Interviewer: The target is a cholesterol transport system auxiliary component from Devosiaceae, with this sequence: MNKTRRAFLAAGASGLALTLAGCFGGRPPITFDLDSVNHSPLSRRSSRVVVITLPKTVQTFDSQRVVVREPGNILSYLPEAQWSDTLPRLVQTRMLQTFESSNFPNIGRPDDQLAVDVTLATEIRAFEIDVARGNIATVTMNAKLVDERRGRIFASKSFTAERAATMSPTAAPIAALDEALQDVMSQILVWTARTA

The starting design is an 89-residue minibinder: PSELERALAGGPAAVDNYDLYLHVLVGNHREERGRRLPPERRRAYERTLRAFERARERLERQRARGAPRAVYNATLREIHRLARELLAQ

Computed backbone of the complex, before any changes:
Amino acid sequence: MNKTRRAFLAAGASGLALTLAGCFGGRPPITFDLDSVNHSPLSRRSSRVVVITLPKTVQTFDSQRVVVREPGNILSYLPEAQWSDTLPRLVQTRMLQTFESSNFPNIGRPDDQLAVDVTLATEIRAFEIDVARGNIATVTMNAKLVDERRGRIFASKSFTAERAATMSPTAAPIAALDEALQDVMSQILVWTARTA
Amino acid sequence: PSELERALAGGPAAVDNYDLYLHVLVGNHREERGRRLPPERRRAYERTLRAFERARERLERQRARGAPRAVYNATLREIHRLARELLAQ
Repeated sequence: MNKTRRAFLAAGASGLALTLAGCFGGRPPITFDLDSVNHSPLSRRSSRVVVITLPKTVQTFDSQRVVVREPGNILSYLPEAQWSDTLPRLVQTRMLQTFESSNFPNIGRPDDQLAVDVTLATEIRAFEIDVARGNIATVTMNAKLVDERRGRIFASKSFTAERAATMSPTAAPIAALDEALQDVMSQILVWTARTA
Repeated sequence: PSELERALAGGPAAVDNYDLYLHVLVGNHREERGRRLPPERRRAYERTLRAFERARERLERQRARGAPRAVYNATLREIHRLARELLAQ
């Protein structure tokens, strides 16, 4: 562990300076992004000021790790892969970008110092590759709209999408998760525009 | 039939799915246990891990170029054997 880490002095100051733990047949993780959706402009748009909060989730999804579901409901991680940020932060950013690109007129974050009418509060329930089902990417998010003036939830809905992942190349499970997320974000966008 | 036998019988998609499953199992074993092996066992583990990775790369090339079923099935058997060897550590 820490005691077996050694820097190779002969290597100098390389950006790939390999610790002993990093040199043992392991490759550095590939960092993956997720895309926002360039949705067609909405035909119906809320005039209310909406903020998108950081998605809530359990510790399994609250990291940069790519989650895999194994047989027997065992949760593990895709080796040699990571998200570009923690998953909740990345999803919040892509949701915001998706709303902005659709010309949703009054969308922001909690810290934008807006007079907020509605909070779009979400929870990540699944964001995983299910290898027990033949490599199905599954994204499930719950969304709630909170009336900030009255302090109550006035709408709640669950959204899910699945995509089959191809195994070649190695990035295909990530692409399937990205497509499933884009589908879920599109559904949330349309629902929010109609409901808020 | 065993998980390997089902994959070998299930055609190229089943082979690819089982290959990913073994990749996940070995990767997590390496992170949880392989890094903590005593030095004398770690060298052997690393050699087997490199062989496992090379076999997986070979399977990927075989599948990409449309190799016959007998060829990529033989490679999947090798990947399975190497995975079992690693996971037993």

Where do the two meet?

Designer: The binder lays its second helix across strands and loops of the target. In the middle, binder Leu20, Tyr21, His23 and Val24 cover a largely nonpolar patch that includes target Val68, Pro71, Pro79 and Val131. Polar contacts lie to either side, and the third helix adds a salt bridge. All the structures and binding changes described here are a model's predictions, not measurements.

Interviewer: Each round builds on the best design so far, the parent. What does D16Y/N17S/E53S do to the starting design?

Designer: The predicted effect is strongly negative. In the parent, binder Asp16 rests against target Met167, while binder Asn17 touches target Gly134 and hydrogen-bonds to Asn135. The variant has no reliable placement. Removing binder Glu53 from beside target Glu80 might ease charge repulsion, and serine may be too short to replace Asn17, but this round cannot separate the three effects.

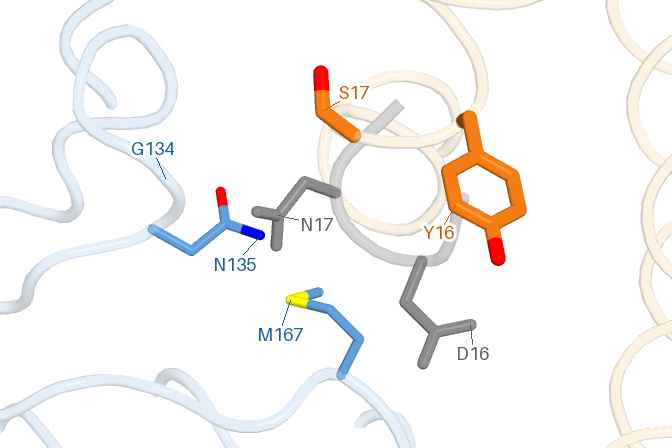
N17S and D16Y overlaid on the parent's pose near target Gly134, Asn135 and Met167, with old side chains gray, new ones orange and target residues blue. The close-ups each come from a single predicted structure, whose polar contacts are dashed; the discussion ignores those that don't recur across predictions.

Interviewer: What about R30V, farther along the second helix?

Designer: It comes out about level in the prediction, so the parent stays. Binder Arg30 lies against target Gly25 and Gly26, whereas valine meets target Phe24 as the binder shifts. One contact seems to substitute for the other.

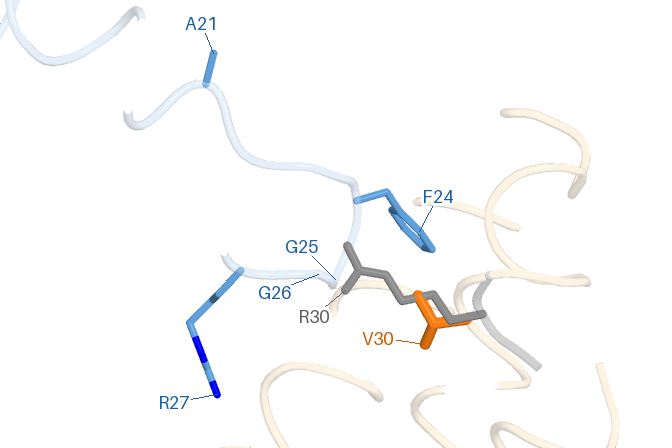
R30V beside target Phe24, Gly25, Gly26 and Arg27.

Interviewer: And D16M by itself?

Designer: That falls far behind in the prediction. Methionine might look a natural partner for target Met167, which Asp16 touches, yet the binder no longer docks convincingly. The aspartate's small size or charge may matter, though its contact alone does not explain the loss.

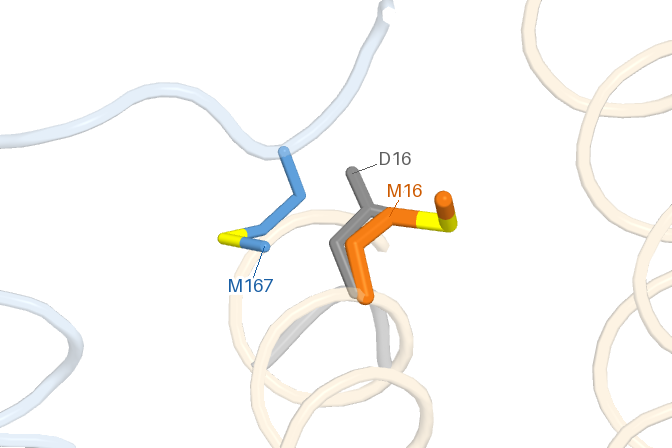
D16M superimposed on the parent's pose, next to target Met167.

Interviewer: How does E31Q/R42K/E57D fare?

Designer: Its predicted effect is negative, and its position on the target is uncertain. In the parent, binder Glu31 forms a salt bridge with target Arg65, and binder Glu57 forms one with target Arg27. Glutamine removes the first charge and aspartate shortens the reach of the second, so either could be responsible. Binder Arg42, on the third helix, has no lasting target contact, but its mutation cannot be ruled out.

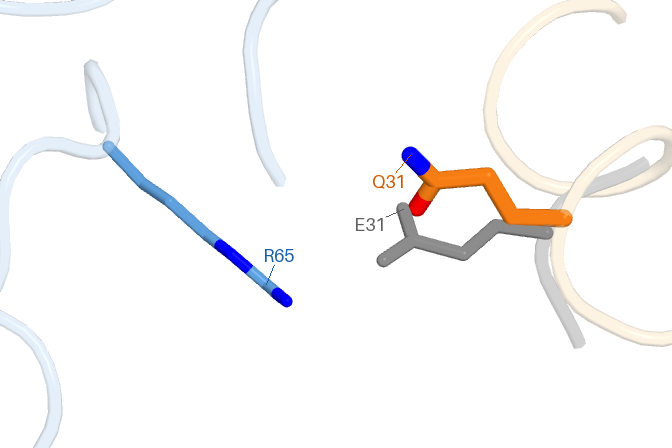
E31Q with target Arg65.

Interviewer: What happens with N17Y?

Designer: The variant comes out far behind in the prediction, with no dependable binding arrangement. Binder Asn17 fits against the target's Gly134 and Asn135, where its compact amide can hydrogen-bond. A tyrosine ring is probably too bulky to reproduce that geometry.

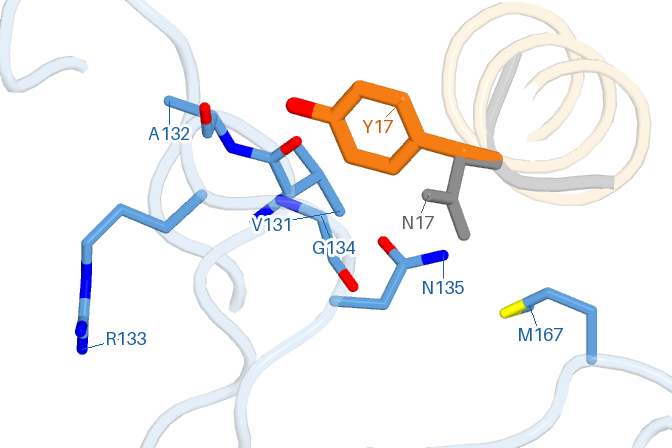
N17Y overlaid on the parent's pose, among target Val131, Gly134, Asn135 and Met167.

Interviewer: And H23Y?

Designer: Here the predicted effect is positive, and the variant becomes the parent. Binder His23 leans on Pro79 in a target loop. With a shift in pose, tyrosine keeps that contact and adds a hydrogen bond to the proline's backbone. Aromatic rings sit well against proline, and the hydroxyl's longer reach plausibly supplies the gain.

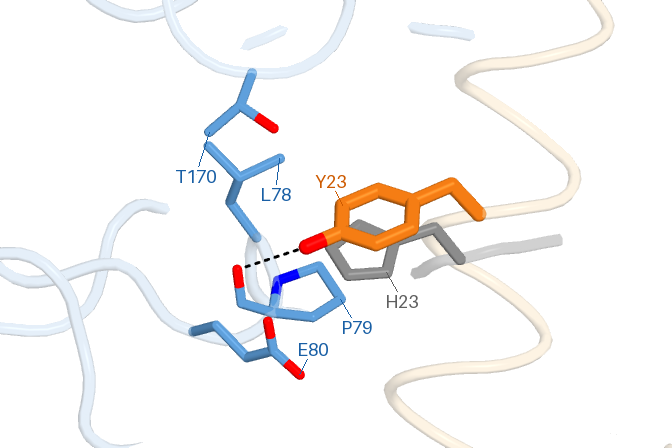
H23Y near target Leu78, Pro79, Glu80 and Thr170.

Interviewer: With Tyr23 in place, what does L20I do?

Designer: It has a large negative effect in the prediction. Binder Leu20 now lies against target Asn135 and Pro173, and with isoleucine the complex cannot be placed with confidence. The two residues are the same size, but isoleucine branches next to the backbone, which suggests that shape matters here.

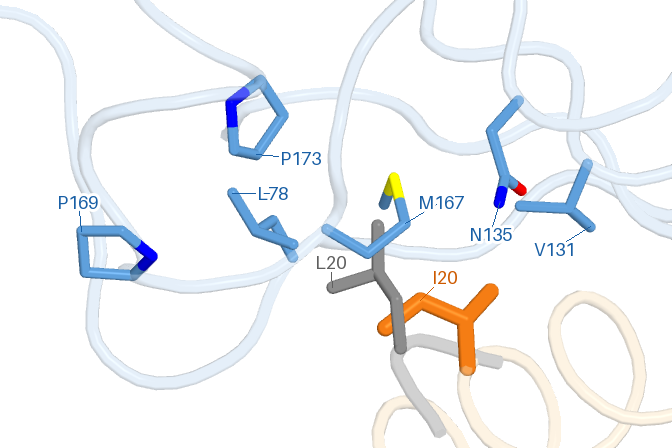
L20I among target Leu78, Val131, Asn135 and Pro173.

Interviewer: How about Y23M?

Designer: It comes out behind in the prediction, so the binder keeps Tyr23. Methionine still touches target Pro79 but loses the backbone hydrogen bond. That fits the idea that tyrosine's ring and hydroxyl offer more than nonpolar contact alone.

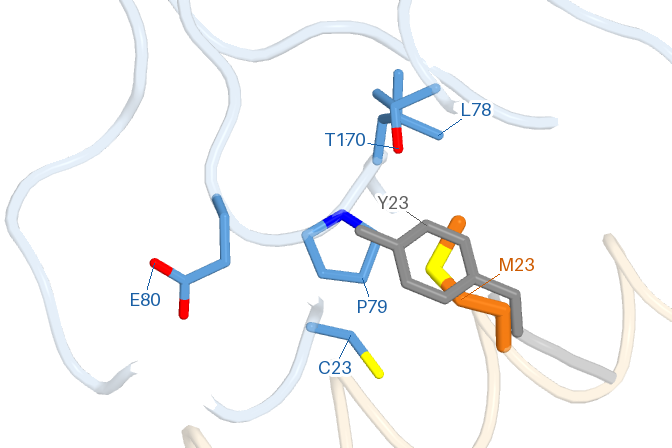
Y23M beside target Leu78, Pro79 and Glu80.

Interviewer: What comes of E3L/L20Q/Y21D?

Designer: A strongly negative predicted effect, and no trustworthy pose. In the parent, binder Leu20 meets target Asn135 and Pro173, and binder Tyr21 covers target Pro71 and Val131. Putting an amide and a charge against this mostly nonpolar surface is a likely cost. Binder Glu3, in the first helix, has no regular partner on the target, and the share of each mutation is unknown.

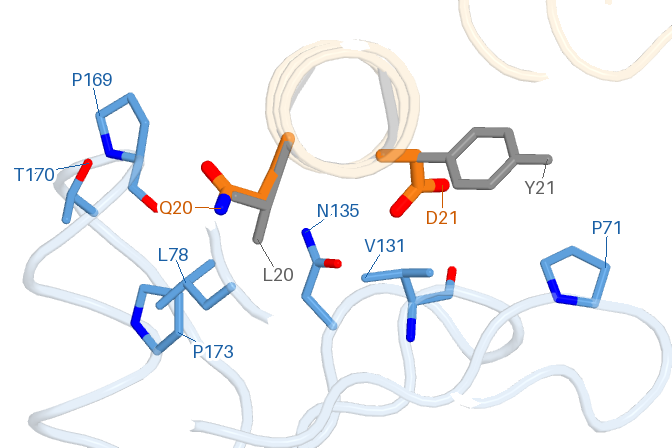
Y21D and L20Q laid onto the parent's pose, with target Pro71, Val131, Asn135 and Pro173.

Interviewer: And L20V/V24I/R56K?

Designer: The prediction puts it far behind, without a settled docking position. Valine shortens binder Leu20's reach toward target Asn135 and Pro173, while isoleucine adds bulk where binder Val24 meets target Val68. Binder Arg56 only grazes target Pro169. No mutation is isolated here, but preserving each residue's chemical class is evidently not enough.

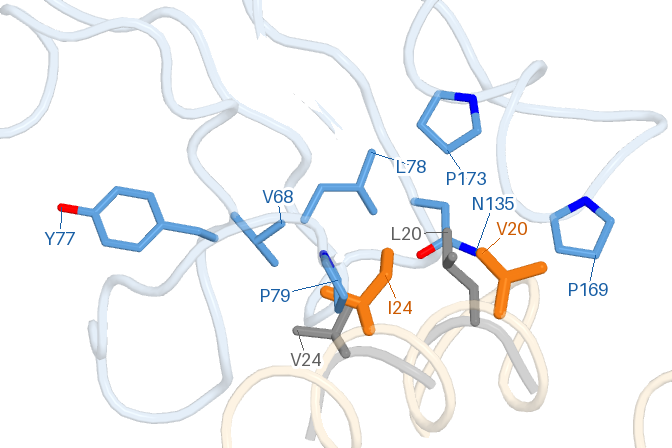
V24I and L20V overlaid on the parent's pose, near target Val68, Leu78, Asn135 and Pro173.

Interviewer: What does V24Q do alone?

Designer: Its predicted effect is sharply negative. Binder Val24 makes a compact hydrophobic contact with Val68 on a target strand, and with glutamine the binder's placement becomes unreliable. A longer, polar side chain probably fits poorly there and sheds water without finding a hydrogen-bond partner.

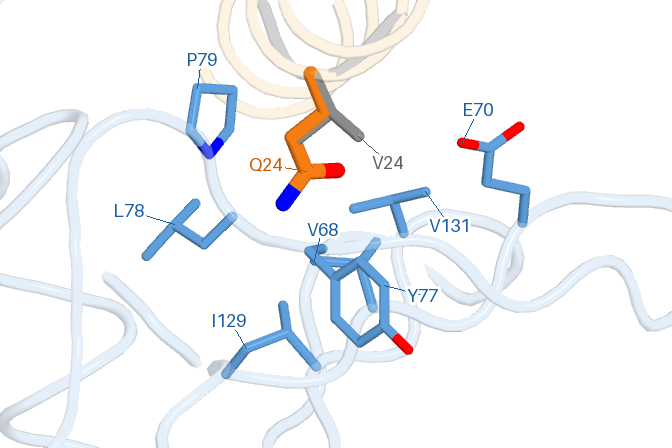
V24Q superimposed on the parent's pose, among target Val68, Tyr77, Leu78 and Ile129.

Interviewer: How does L20F fare?

Designer: It comes out far ahead in the prediction and joins Tyr23 in the parent. Leucine reaches target Asn135 and Pro173. As the binder resettles, phenylalanine keeps those and also engages target Leu78, Ile129 and Val131. The broad ring appears to fill a hydrophobic hollow that leucine only partly occupies. That reading also fits the isoleucine, valine and glutamine variants, none of which offers more nonpolar surface at this position.

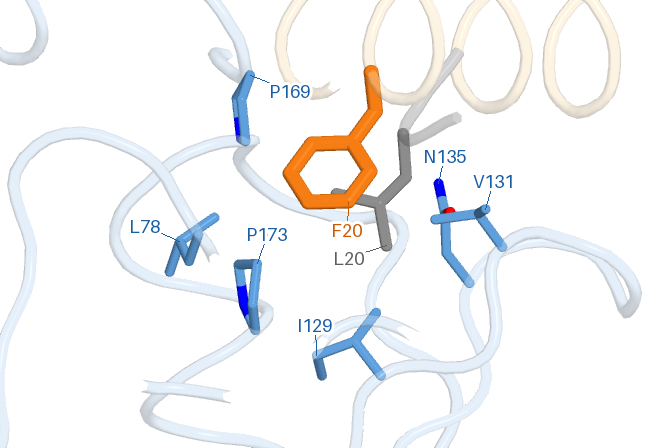
L20F with target Leu78, Ile129, Val131, Asn135 and Pro173.

Interviewer: What about its neighbour, with D19N?

Designer: The predicted effect is about neutral, and the mutation is not kept. Neither aspartate nor asparagine holds a contact with the target. The pose moves and binder Glu60 comes against target Pro169, with no evident net benefit.

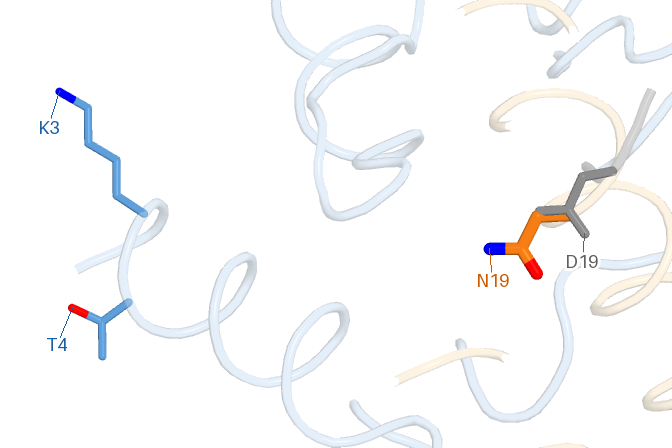
D19N with target Lys3 and Thr4.

Interviewer: And G27F/R30N/R56V?

Designer: That lands far behind in the prediction, with no clear way of docking. In this parent, binder Gly27 just brushes target Pro79, binder Arg30 forms a salt bridge with target Glu80, and binder Arg56 has no stable contact. A ring in place of glycine could crowd the proline, and asparagine cannot keep the salt bridge. Either or both may contribute.

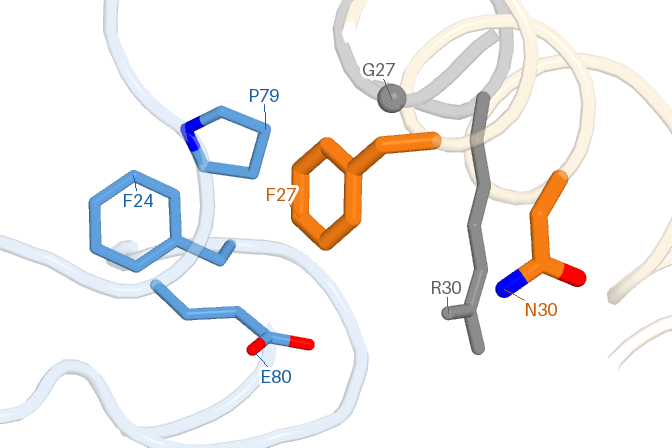
G27F and R30N near target Phe24, Pro79 and Glu80.

Interviewer: What happens with D19E?

Designer: The prediction is essentially unchanged, so the parent stands. Glutamate is longer but, like aspartate, finds no consistent partner on the target. Together with D19N, this suggests that binder position 19 tolerates modest changes.

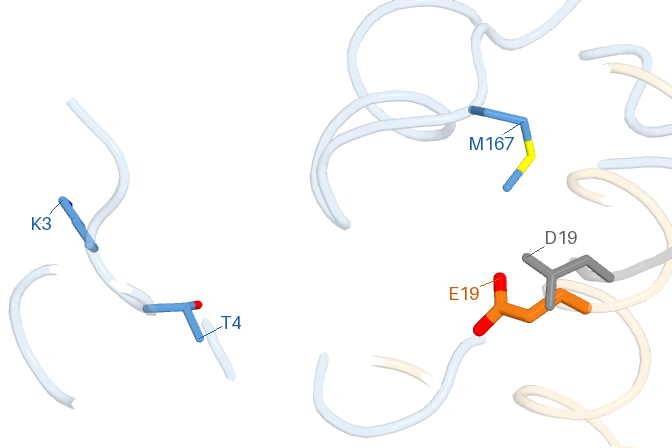
D19E with target Lys3, Thr4 and Met167.

Interviewer: How does S2T/E3F/R35L compare?

Designer: It comes out ahead in the prediction, and all three mutations carry forward. None of the old residues holds a target contact. Now binder Phe3 reaches from the first helix to target Pro71 and Val131, binder Leu35 skims target Gly25, and binder Thr2 remains free. The pose also adjusts, and binder Asn17 trades a hydrogen bond to the backbone of target Gly134 for one to that of Val131. Extra nonpolar cover from Phe3 is a plausible cause, but no variant tests it alone.

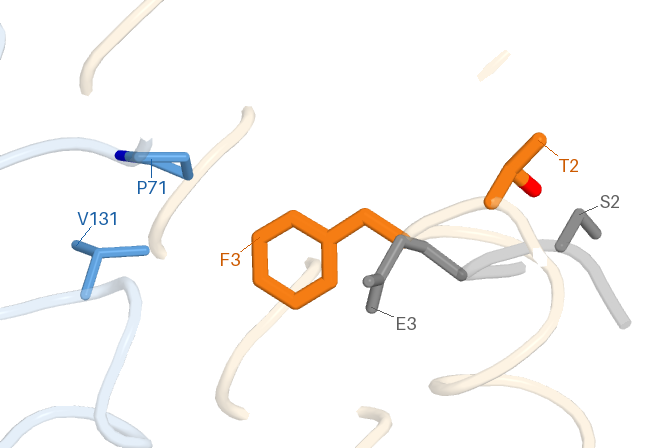
E3F and S2T with target Pro71 and Val131.

Interviewer: And G27Q on that parent?

Designer: The predicted effect is strongly negative, so glycine stays. Glutamine makes fuller contact with target Pro79 than glycine does, but the binder moves: its Phe3 loses target Val131, and its Phe20 loses target Ile129. A side chain here seems to wedge the helix away from more valuable contacts, which would also fit the round containing G27F.

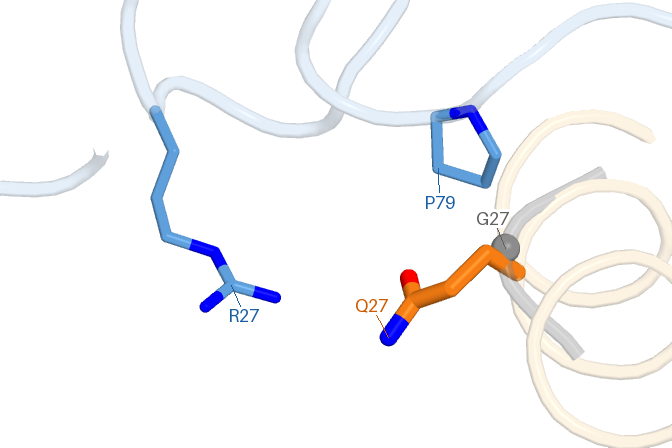
G27Q beside target Arg27 and Pro79.

Interviewer: Which design is best overall?

Designer: The one carrying S2T/E3F/L20F/H23Y/R35L. It comes out far ahead of the starting design in the prediction, with a confidently modelled interface. Its sequence is: PTFLERALAGGPAAVDNYDFYLYVLVGNHREERGLRLPPERRRAYERTLRAFERARERLERQRARGAPRAVYNATLREIHRLARELLAQ

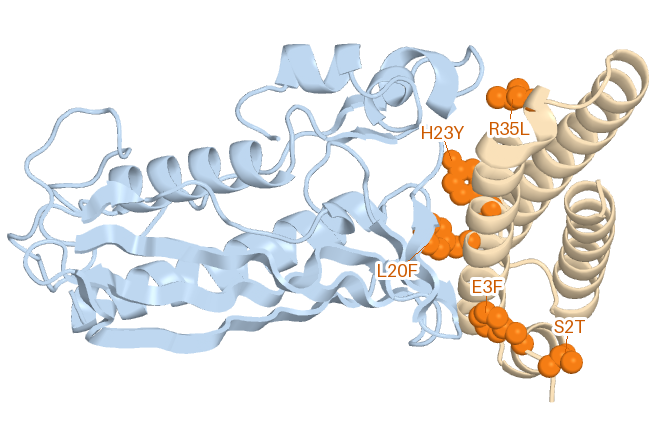
The whole final complex, with the target pale blue, the binder pale orange and side chains that differ from the start as orange spheres.

Interviewer: So what does this target want from a binder?

Designer: The predictions favor aromatic side chains over its nonpolar patch. The clearest case is binder Phe20, which ends up against target Leu78, Ile129, Val131, Asn135, Met167 and Pro173. Binder Tyr21 and Phe3 share target Pro71 and Val131. At binder position 23, tyrosine is preferred against target Pro79, although its hydrogen bond is absent from the final model.

Around that core, the favored design keeps its polar anchors. Binder Asn17 hydrogen-bonds to target Asn135 and the Val131 backbone, and binder Asn28, which is never varied, bonds to the backbone of target Tyr77. Binder Glu31 and Glu53 pair with target Arg65 and Arg27, respectively.

Elsewhere on the binder, the predictions favor staying small, with Val24 against target Val68, Gly27 beside target Pro79, and aspartate at position 16. They argue against bulk at 16, 17 and 27, a long polar side chain at 24, and a polar or beta-branched one at 20.